Q: The target is a winged helix-turn-helix transcriptional regulator from Segatella copri.

Target sequence: MNHDETCKEIVTPNEQIPIGDNQQEIINFIVNSGKTDLKSISKATGLKVSRTRDYLEMLVDKGLIEVDGEYNKKIFKIKEIPNI

Starting antibody Fv, with heavy (HC) and light (LC) chains each numbered sequentially: VH: QVQLTESGPGLVAPSQSLSITCTVSGFSLDNPYFHWVRQPPGKGLEWLVVIDLYEEESYNSALKSRLSISKDNSKSQVFLKMNSLQTDDTAMYYCARTLGKTYWGQGTTLTVSS VL: DIELTQSPATLSVTPGDSVSLSCRASQSIDQFLHWYQQKSHESPRLLIKYESTKESGIPSRFSGSGSGTDFTLSINSVETEDFGMYFCQQKDDGSRTFGGGTKLEIK

The two are predicted to dock like this:
């Protein structure tokens, strides 16, 4: 189920889910790239791989992104919101 | 329903090694993080190790030389091994699963005593 | 590793009181701070993740705040089932550490 334009509008930071600059940069990259992986996010943001992983775990737990795929091919994407 | 159950030897002599198993049911081992945490009697929580969704391991730096974590996806099991046990390793040992909702096992007691 | 200092060590209150528990990190940990509750003879229970995000099923009277080095768990109108131990936990670059805990006890 893909609602590309609607999902992108919902992911922008708002006052209900506070996020910092690094989190916003990661979200922006995922929005612009679609499905992407840890290495690509680390490269694009300039964060260390280990720190990028920490942020991705946080964003998944906050419900802003989701992780899919097999353990050595994990991909990250913006969490879809069914009723927009 | 998600359930984590620890099992181990209960009583071990000093200088011996510990092997504890966490048996996981109700979800796949692929996406979550698995942790081992211990709690000495009457004391606080001490994190030991995590294995992440990429199967990379991170250890408590003070205990790193004595610890290892592994998992067997086909058996839905996560393992803790700890060498060179001392009496102050006596504790309740928990496994926990994170990323998404967090679940903890009930814990298993290890006593290190001669 | 990063040290977490929890204060007070013990907090004695009457049900209905509102309370705040403090966790201070030895260096900045951004938002990578979690709060756990542990009742007597039970496994730990995650309350708050990443400073202020409530775990599903956690009552609305619990909230988290702070950032960087100073973090607070607030309980608005303590209930009898809230008595027990509270631990903060940090995550920084793969490392994890628990604070020493605060005991919330009935006055």
């Amino acid at each position: 189920m893909n609602h590309d334009e609607t999902c992108k509008e919902i992911v922008t930071p708002n006052e209900q889910i506070p996020i910092g600059d690094n989190q916003q940069e990661i979200i922006n990259f995922i929005v612009n790239s679609g499905k992407t992986d840890l290495k690509s996010i680390s490269k694009a943001t300039g964060l260390k791989v280990s720190r990028t992983r920490d942020y991705l775990e946080m964003l998944v737990d906050k419900g802003l992104i989701e992780v899919d795929g097999e353990y050595n091919k994990k991909i990250f994407k913006i969490k879809e919101i069914p009723n927009i | 329903q998600v359930q984590l159950t620890e099992s181990g030897p209960g009583l071990v002599a000093p200088s011996q090694s510990l092997s504890i198993t966490c048996t996981v049911s109700g979800f796949s081992l692929d996406n979550p993080y698995f942790h081992w945490v211990r709690q000495p009697p009457g004391k606080g929580l001490e994190w030991l190790v995590v294995i992440d969704l990429y199967e990379e391991e991170s250890y408590n730096s003070a205990l790193k030389s004595r610890l290892s974590i592994s998992k067997d996806n086909s058996k839905s099991q996560v393992f803790l091994k700890m060498n060179s046990l001392q009496t102050d390793d006596t504790a309740m040992y928990y496994c926990a699963r994170t990323l998404g909702k967090t679940y903890w096992g009930q814990g298993t007691t290890l006593t290190v005593s001669s | 590793d990063i040290e977490l200092t929890q204060s007070p060590a013990t907090l004695s209150v009457t049900p209905g009181d509102s309370v705040s528990l403090s966790c201070r990190a030895s260096q900045s940990i951004d938002q990578f701070l979690h709060w756990y509750q542990q009742k007597s003879h039970e496994s730990p229970r995650l309350l708050i993740k990443y400073e202020s995000t409530k775990e599903s099923g956690i009552p609305s009277r619990f909230s988290g705040s702070g950032s960087g080095t100073d973090f607070t768990l607030s309980i608005n109108s303590v209930e009898t089932e809230d008595f027990g131990m509270y631990f903060c936990q940090q995550k920084d670059d793969g490392s994890r550490t628990f604070g020493g805990g605060t005991k919330l006890e009935i006055k």

A: All structures and binding effects here are model predictions, and experiments might show something different.

Q: What happens with HC p.Glu56Pro + HC p.Gly100Ala + LC p.Phe32Tyr? HC Glu56 forms a salt bridge with target Arg53, and the HC Gly100 backbone hydrogen-bonds to target Asp61. LC Phe32 lies against target Arg51, Asp54, Tyr55 and Met58.

A: This variant is far less likely to bind, by the model, so the starting design remains the incumbent. No reliable bound arrangement emerges, which leaves no contacts to compare. Proline removes a charge and restricts the backbone, while the other substitutions add bulk at the interface. Any of them could be responsible.

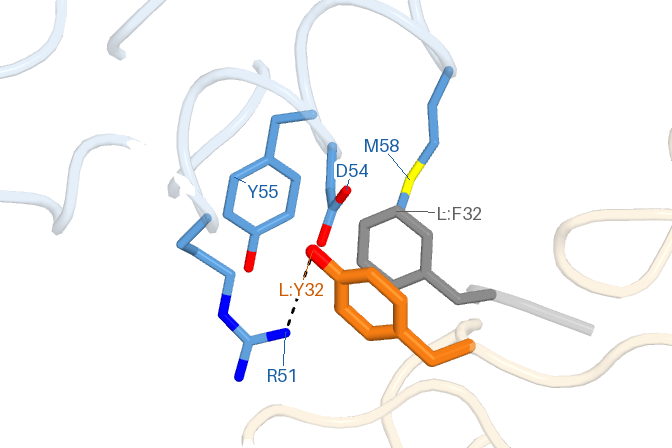
LC p.Phe32Tyr is shown near target Arg51, Asp54, Tyr55 and Met58, with the old side chain gray, the new one orange and target residues blue. Dashes in these pictures mark polar contacts in a single prediction; the text follows the consensus of the predictions, so the two can differ.

Q: How about HC p.Tyr54Met + LC p.Asp30Glu + LC p.Lys91Arg? HC Tyr54 rests against target Leu38, Arg53 and Lys74. LC Asp30 hydrogen-bonds to target Tyr55, and LC Lys91 touches target Asp54 while pairing with Glu57.

A: The modelled interaction gets stronger, and this becomes the incumbent. HC Met54 keeps the tyrosine's neighbors and adds target Phe76. LC Glu30 retains the hydrogen bond and gains a salt bridge to target Arg51, while LC Arg91 pairs with target Glu57 and Asp61. Flexible hydrophobic packing and longer charged side chains plausibly help, though their shares cannot be separated.

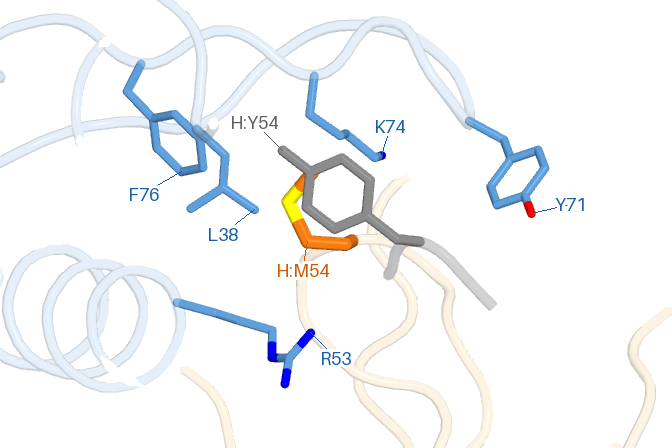
HC p.Tyr54Met is shown among target Leu38, Arg53, Tyr71, Lys74 and Phe76.

Q: Consider LC p.Phe32Val + LC p.Asp92Thr. Phe32 covers the target helix around Tyr55 and Met58. Asp92 pairs with target Arg51 but also sits near the negative Asp54.

A: Predicted affinity is about the same, and the incumbent stays. LC Val32 only grazes target Met58, and LC Thr92 only grazes target Asp54. Relief of charge repulsion may offset the lost packing and salt bridge, or those contacts may contribute little.

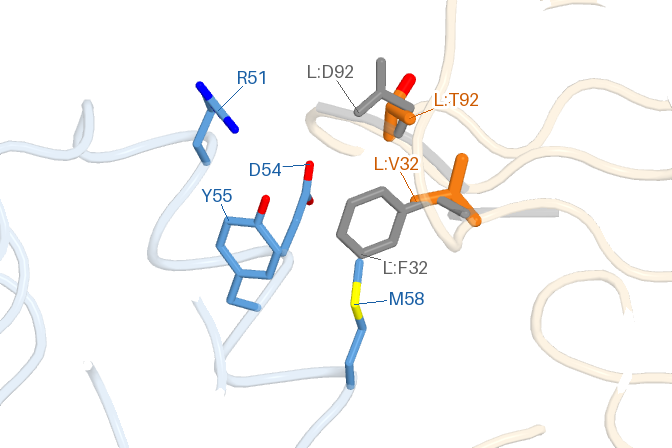
LC p.Phe32Val + LC p.Asp92Thr is shown beside target Arg51, Asp54, Tyr55 and Met58.

Q: What does HC p.Leu53Tyr + LC p.Gln31Tyr do? HC Leu53 nestles against target Leu56, Glu57, Val67 and Phe76. LC Gln31 hydrogen-bonds to target Gln23 and touches Met58.

A: The variant is predicted to bind worse and is dropped. Both tyrosines keep the old contacts, and HC Tyr53 adds hydrogen bonds to the target backbone at Arg53 and Glu57. Elsewhere, LC Tyr50 loses its hydrogen bond to target Asp61. The contacts do not clearly explain the result, though a large ring with a hydroxyl may suit this mostly hydrophobic patch less well than leucine.

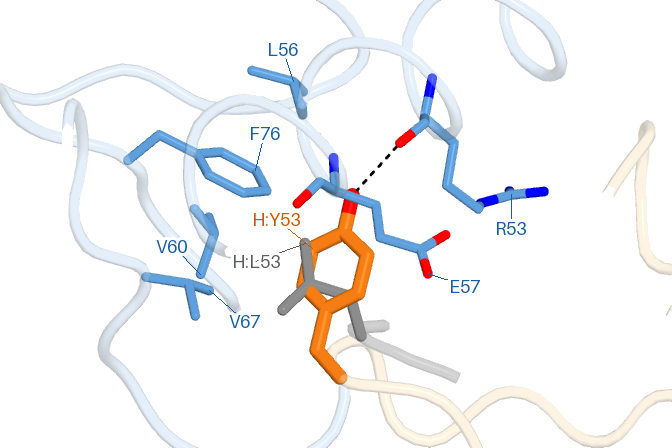
HC p.Leu53Tyr is shown with target Arg53, Leu56, Glu57, Val60, Val67 and Phe76.

Q: And LC p.Glu30Gln + LC p.Gly94Tyr? Glu30 has its salt bridge to target Arg51 and hydrogen bond to Tyr55, while Gly94 just brushes target Asp54.

A: By the model, binding is about as likely as before, so neither is kept. LC Gln30 preserves the hydrogen bond and still touches target Arg51, without the charge pairing. LC Tyr94 lies against target Ser50 and Arg53, but LC Arg96 now sits near the similarly charged Arg53. Added packing may balance poorer electrostatics.

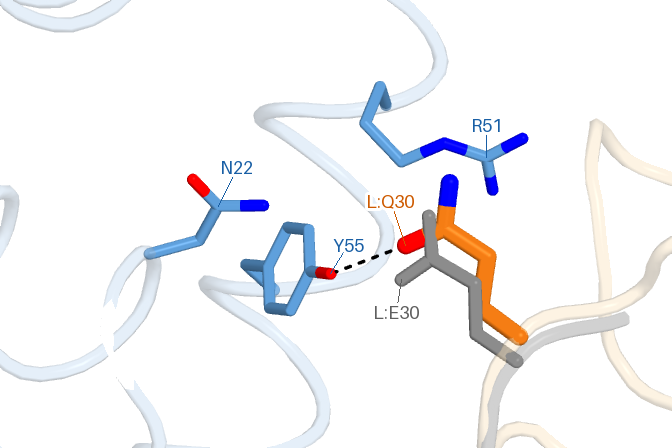
LC p.Glu30Gln is shown near target Asn22, Arg51 and Tyr55.

Q: What follows from HC p.Glu55Tyr + HC p.Leu99Trp? Glu55 lies along target Tyr71 and forms a salt bridge with Lys74. Leu99, in CDR-H3, touches target Val60 and Asp61.

A: Predicted affinity is lower, and the incumbent holds. HC Tyr55 keeps only target Tyr71, while HC Trp99 contacts target Val60 and Val67 and leaves Asp61. LC Tyr50 also loses its hydrogen bond to Asp61. The missing salt bridge may cost something, and the bulky indole may unsettle its neighbors.

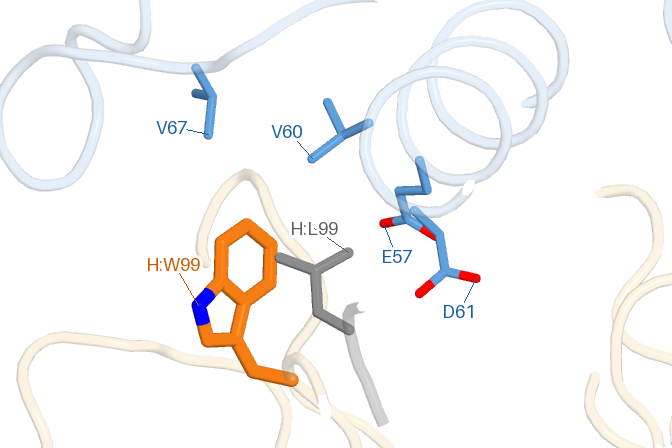
HC p.Leu99Trp is shown with target Glu57, Val60, Asp61 and Val67.

Q: How does HC p.Glu55Tyr + LC p.Tyr50Asp fare? HC Glu55 is again the partner of target Lys74. LC Tyr50 spreads over target Met58, Asp61 and Lys62 and hydrogen-bonds to Asp61.

A: The modelled interaction gets weaker, so both are discarded. HC Tyr55 touches target Tyr71 and Lys74 but cannot form the salt bridge. LC Asp50 retains contact with target Met58 and puts a negative charge beside Asp61. That repulsion and the loss of the ring are likely contributors.

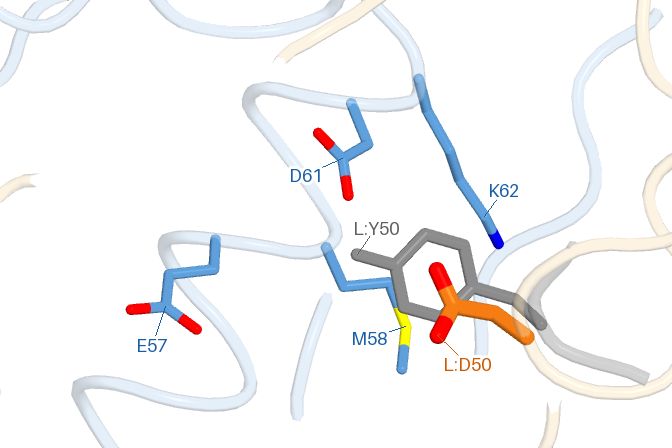
LC p.Tyr50Asp is shown near target Glu57, Met58, Asp61 and Lys62.

Q: What about HC p.Tyr33Arg + HC p.Glu55Arg? Tyr33 touches and hydrogen-bonds to target Glu57, and Glu55 sits by target Tyr71 and Lys74.

A: There is no clear change in predicted affinity, and the incumbent remains. HC Arg33 forms salt bridges with target Glu57 and Asp61. HC Arg55 still touches target Tyr71 but brings a positive charge near Lys74. A gain at the acidic patch may cancel a loss at the lysine, so the original salt bridge there does not appear indispensable.

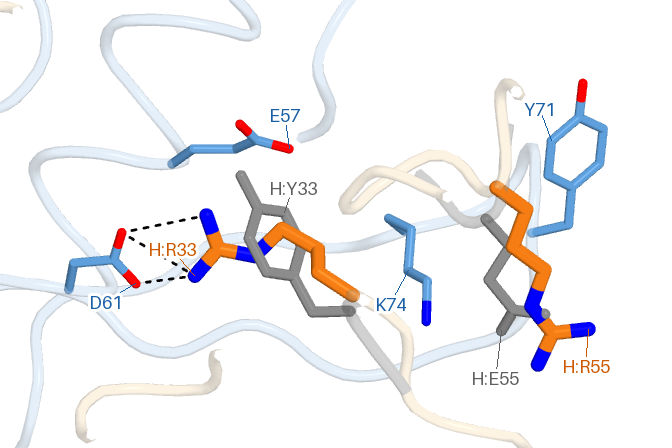
HC p.Tyr33Arg + HC p.Glu55Arg is shown with target Glu57, Asp61, Tyr71 and Lys74.

Q: What comes of HC p.Leu53Glu + LC p.Glu30Asp? HC Leu53 occupies the patch around target Leu56, Val67 and Phe76, and LC Glu30 reaches target Arg51 and Tyr55.

A: The model makes this variant less likely to bind, and it is set aside. The antibody shifts on the target. HC Glu53 leaves the patch to pair with target Arg53, which loses its salt bridge to HC Asp52. The shorter LC Asp30 keeps target Tyr55 but loses Arg51. The new charge pair seems only to replace an existing one, at the expense of hydrophobic packing.

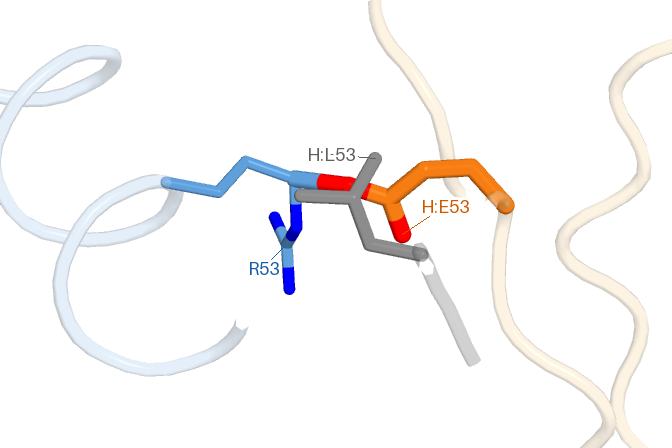
HC p.Leu53Glu is shown beside target Arg53, with the old binder laid onto the new pose.

Q: Take HC p.Leu53Arg + LC p.Tyr50Phe. HC Leu53 sits in that same patch, and LC Tyr50 covers target Met58, Asp61 and Lys62, with a hydrogen bond to Asp61.

A: Predicted affinity is far lower, leaving the incumbent in place. HC Arg53 turns toward target Val60 and pairs with Asp61, while HC Met54 loses target Leu38 and HC Leu99 loses Val60 and Asp61. LC Phe50 still touches target Met58 and Asp61 without the hydrogen bond. Either charge at HC position 53 appears to disrupt the packing, although the missing hydroxyl may contribute too.

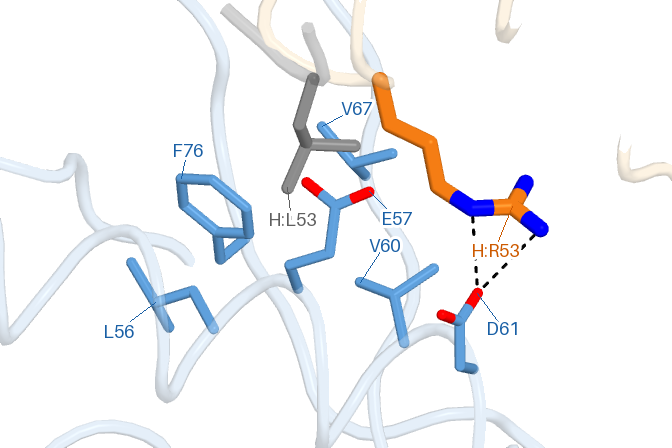
HC p.Leu53Arg is shown with target Leu56, Glu57, Val60, Asp61, Val67 and Phe76.

Q: What is the effect of LC p.Glu51Gly + LC p.Asp93Asn? Glu51 has no consistent target contact. Asp93 hydrogen-bonds to target Ser50 and, through backbone, to Asp54, whose negative charge is close to its own.

A: This variant is predicted to bind better and takes over as the incumbent. LC Asn93 keeps both hydrogen bonds without the like-charge pairing, a plausible benefit of replacing an acid with its amide. LC Gly51 also stays clear of the target, but an indirect effect cannot be excluded.

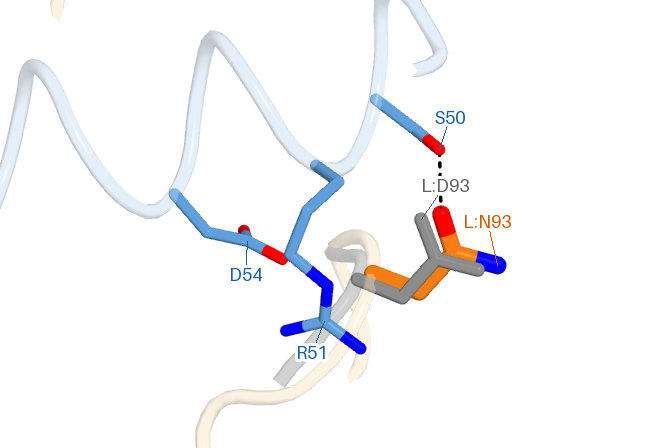
LC p.Asp93Asn is shown near target Ser50, Arg51 and Asp54.

Q: How about LC p.Leu33Ile + LC p.Asp92Phe? Leu33 makes no lasting target contact, and Asp92 still pairs with target Arg51 near Asp54.

A: Predicted affinity is higher, making this the new incumbent. LC Phe92 rests against target Arg51, and LC Asn93 gains a hydrogen bond to that arginine, although LC Arg91 loses its salt bridge to target Glu57. The ring probably removes repulsion while supplying packing that the earlier threonine lacked. LC Ile33 makes no contact, and its share is unknown.

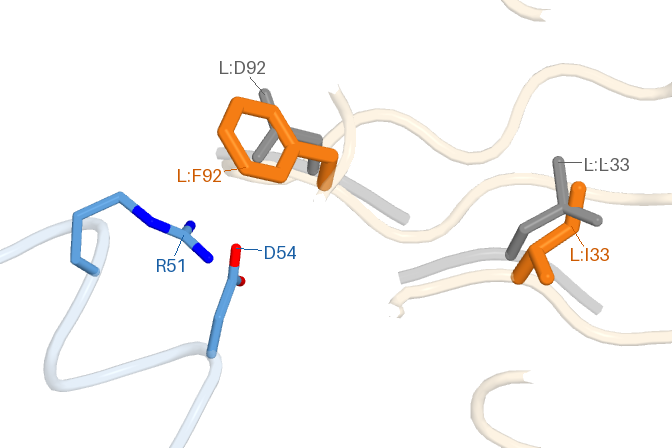
LC p.Leu33Ile + LC p.Asp92Phe is shown with target Arg51 and Asp54.

Q: What happens with HC p.Leu99Arg + LC p.Thr53Glu? HC Leu99 now lies against target Glu57, Val60 and Asp61, while LC Thr53 has no regular partner on the target.

A: The modelled interaction is essentially unchanged, so neither is carried forward. HC Arg99 only skims target Val60, Asp61 and Val67, forming no salt bridge despite the nearby acids. LC Glu53 pairs with target Lys62, which may compensate for the lost packing.

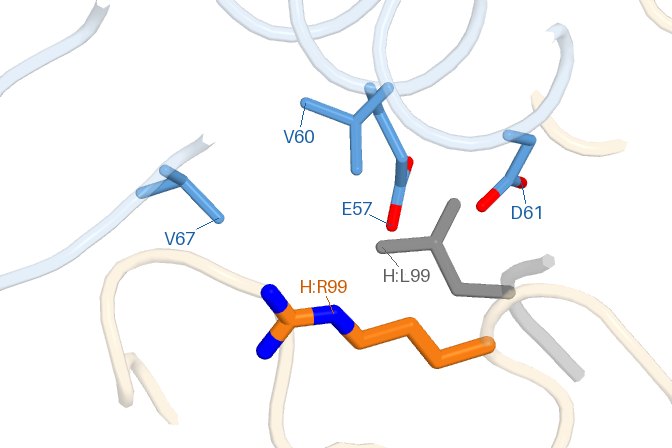
HC p.Leu99Arg is shown near target Glu57, Val60, Asp61 and Val67.

Q: And HC p.Gly100Lys + LC p.Asn93Arg? The HC Gly100 backbone bonds to target Asp61. LC Asn93 hydrogen-bonds to target Ser50 and Arg51, with a backbone bond to Asp54.

A: By the model, binding is less likely, and the incumbent stands. The backbone bonds survive, but HC Lys100 approaches the positive target Lys79. LC Arg93 touches target Arg51 while losing the hydrogen bonds to it and Ser50. Long positive side chains seem poorly matched to these spots, which have basic neighbors.

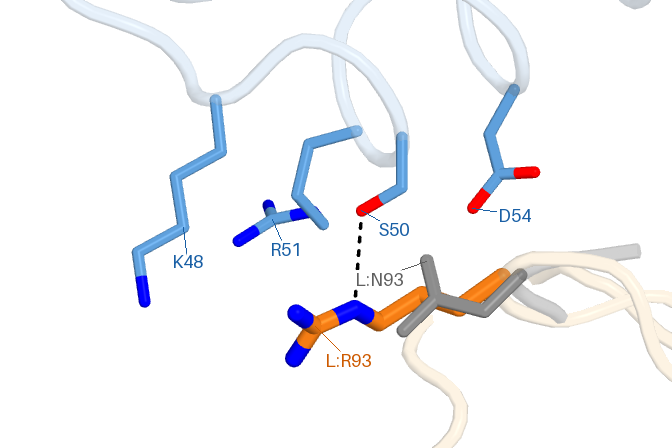
LC p.Asn93Arg is shown with target Lys48, Ser50, Arg51 and Asp54.

Q: What does HC p.Asn31Ala + HC p.Thr98Ser do? Asn31 hydrogen-bonds to target Lys74, and Thr98 lightly touches target Asp61.

A: The variant is predicted to bind about as well, and the incumbent is retained. Neither new residue keeps a target contact, and the HC Asp30 backbone also loses its hydrogen bond to target Lys74. These bonds probably contribute little.

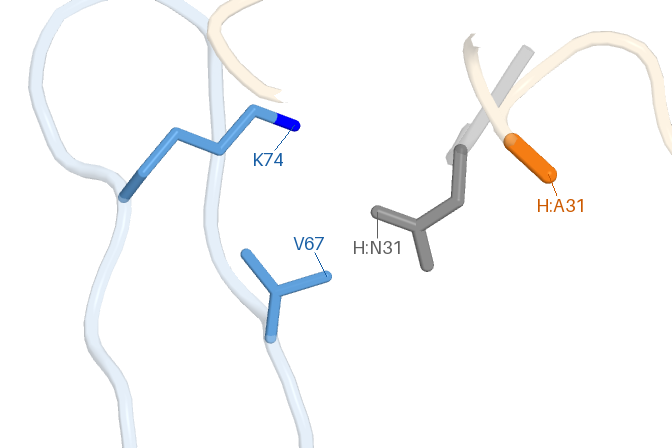
HC p.Asn31Ala is shown near target Val67 and Lys74.

Q: Which design is best overall?

A: The incumbent is predicted to bind far better than the starting design, with a confidently modelled interface. It carries HC p.Tyr54Met and LC p.Asp30Glu + p.Leu33Ile + p.Glu51Gly + p.Lys91Arg + p.Asp92Phe + p.Asp93Asn.

Its sequences are: VH: QVQLTESGPGLVAPSQSLSITCTVSGFSLDNPYFHWVRQPPGKGLEWLVVIDLMEEESYNSALKSRLSISKDNSKSQVFLKMNSLQTDDTAMYYCARTLGKTYWGQGTTLTVSS VL: DIELTQSPATLSVTPGDSVSLSCRASQSIEQFIHWYQQKSHESPRLLIKYGSTKESGIPSRFSGSGSGTDFTLSINSVETEDFGMYFCQQRFNGSRTFGGGTKLEIK

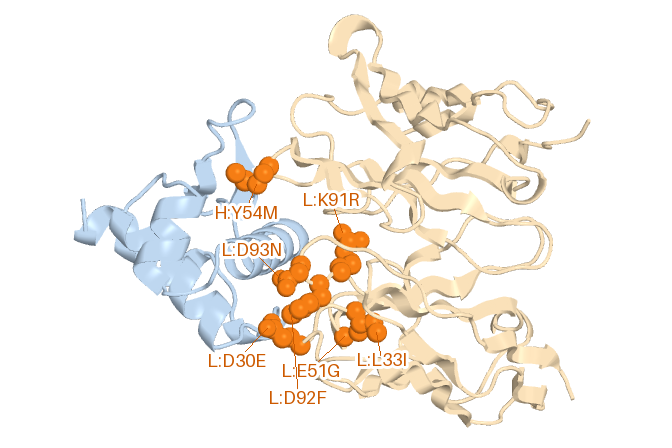
The whole final complex is shown with the target pale blue, the binder pale orange and side chains that differ from the start as orange spheres.

Q: What does this target want from a binder?

A: Although every substitution comes bundled with others, the predictions favor flexible hydrophobic side chains, HC Leu53 and Met54, against target Leu38, Leu56 and Phe76. Along the target helix, they favor LC Phe92 against Arg51 and a neutral hydrogen-bonding LC Asn93 by Ser50 and Asp54. LC Tyr50, HC Leu99 and the HC Gly100 backbone cover the stretch from target Met58 to Asp61.

Complementary charges surround these contacts: LC Glu30 meets target Arg51, HC Asp52 meets Arg53, HC Glu55 meets Lys74, LC Arg96 meets Glu57, and LC Lys49 meets Asp61. Some of these pairs appear exchangeable for gains elsewhere.

The predictions disfavor acids beside target Asp54 or Asp61, charged or aromatic residues at HC position 53, and a long positive side chain at LC position 93. Variants that replace HC Gly100 or LC Tyr50, or put tyrosine at HC position 55, also fare worse. A new salt bridge seems a poor trade when it displaces hydrophobic packing around target Leu56 and Phe76.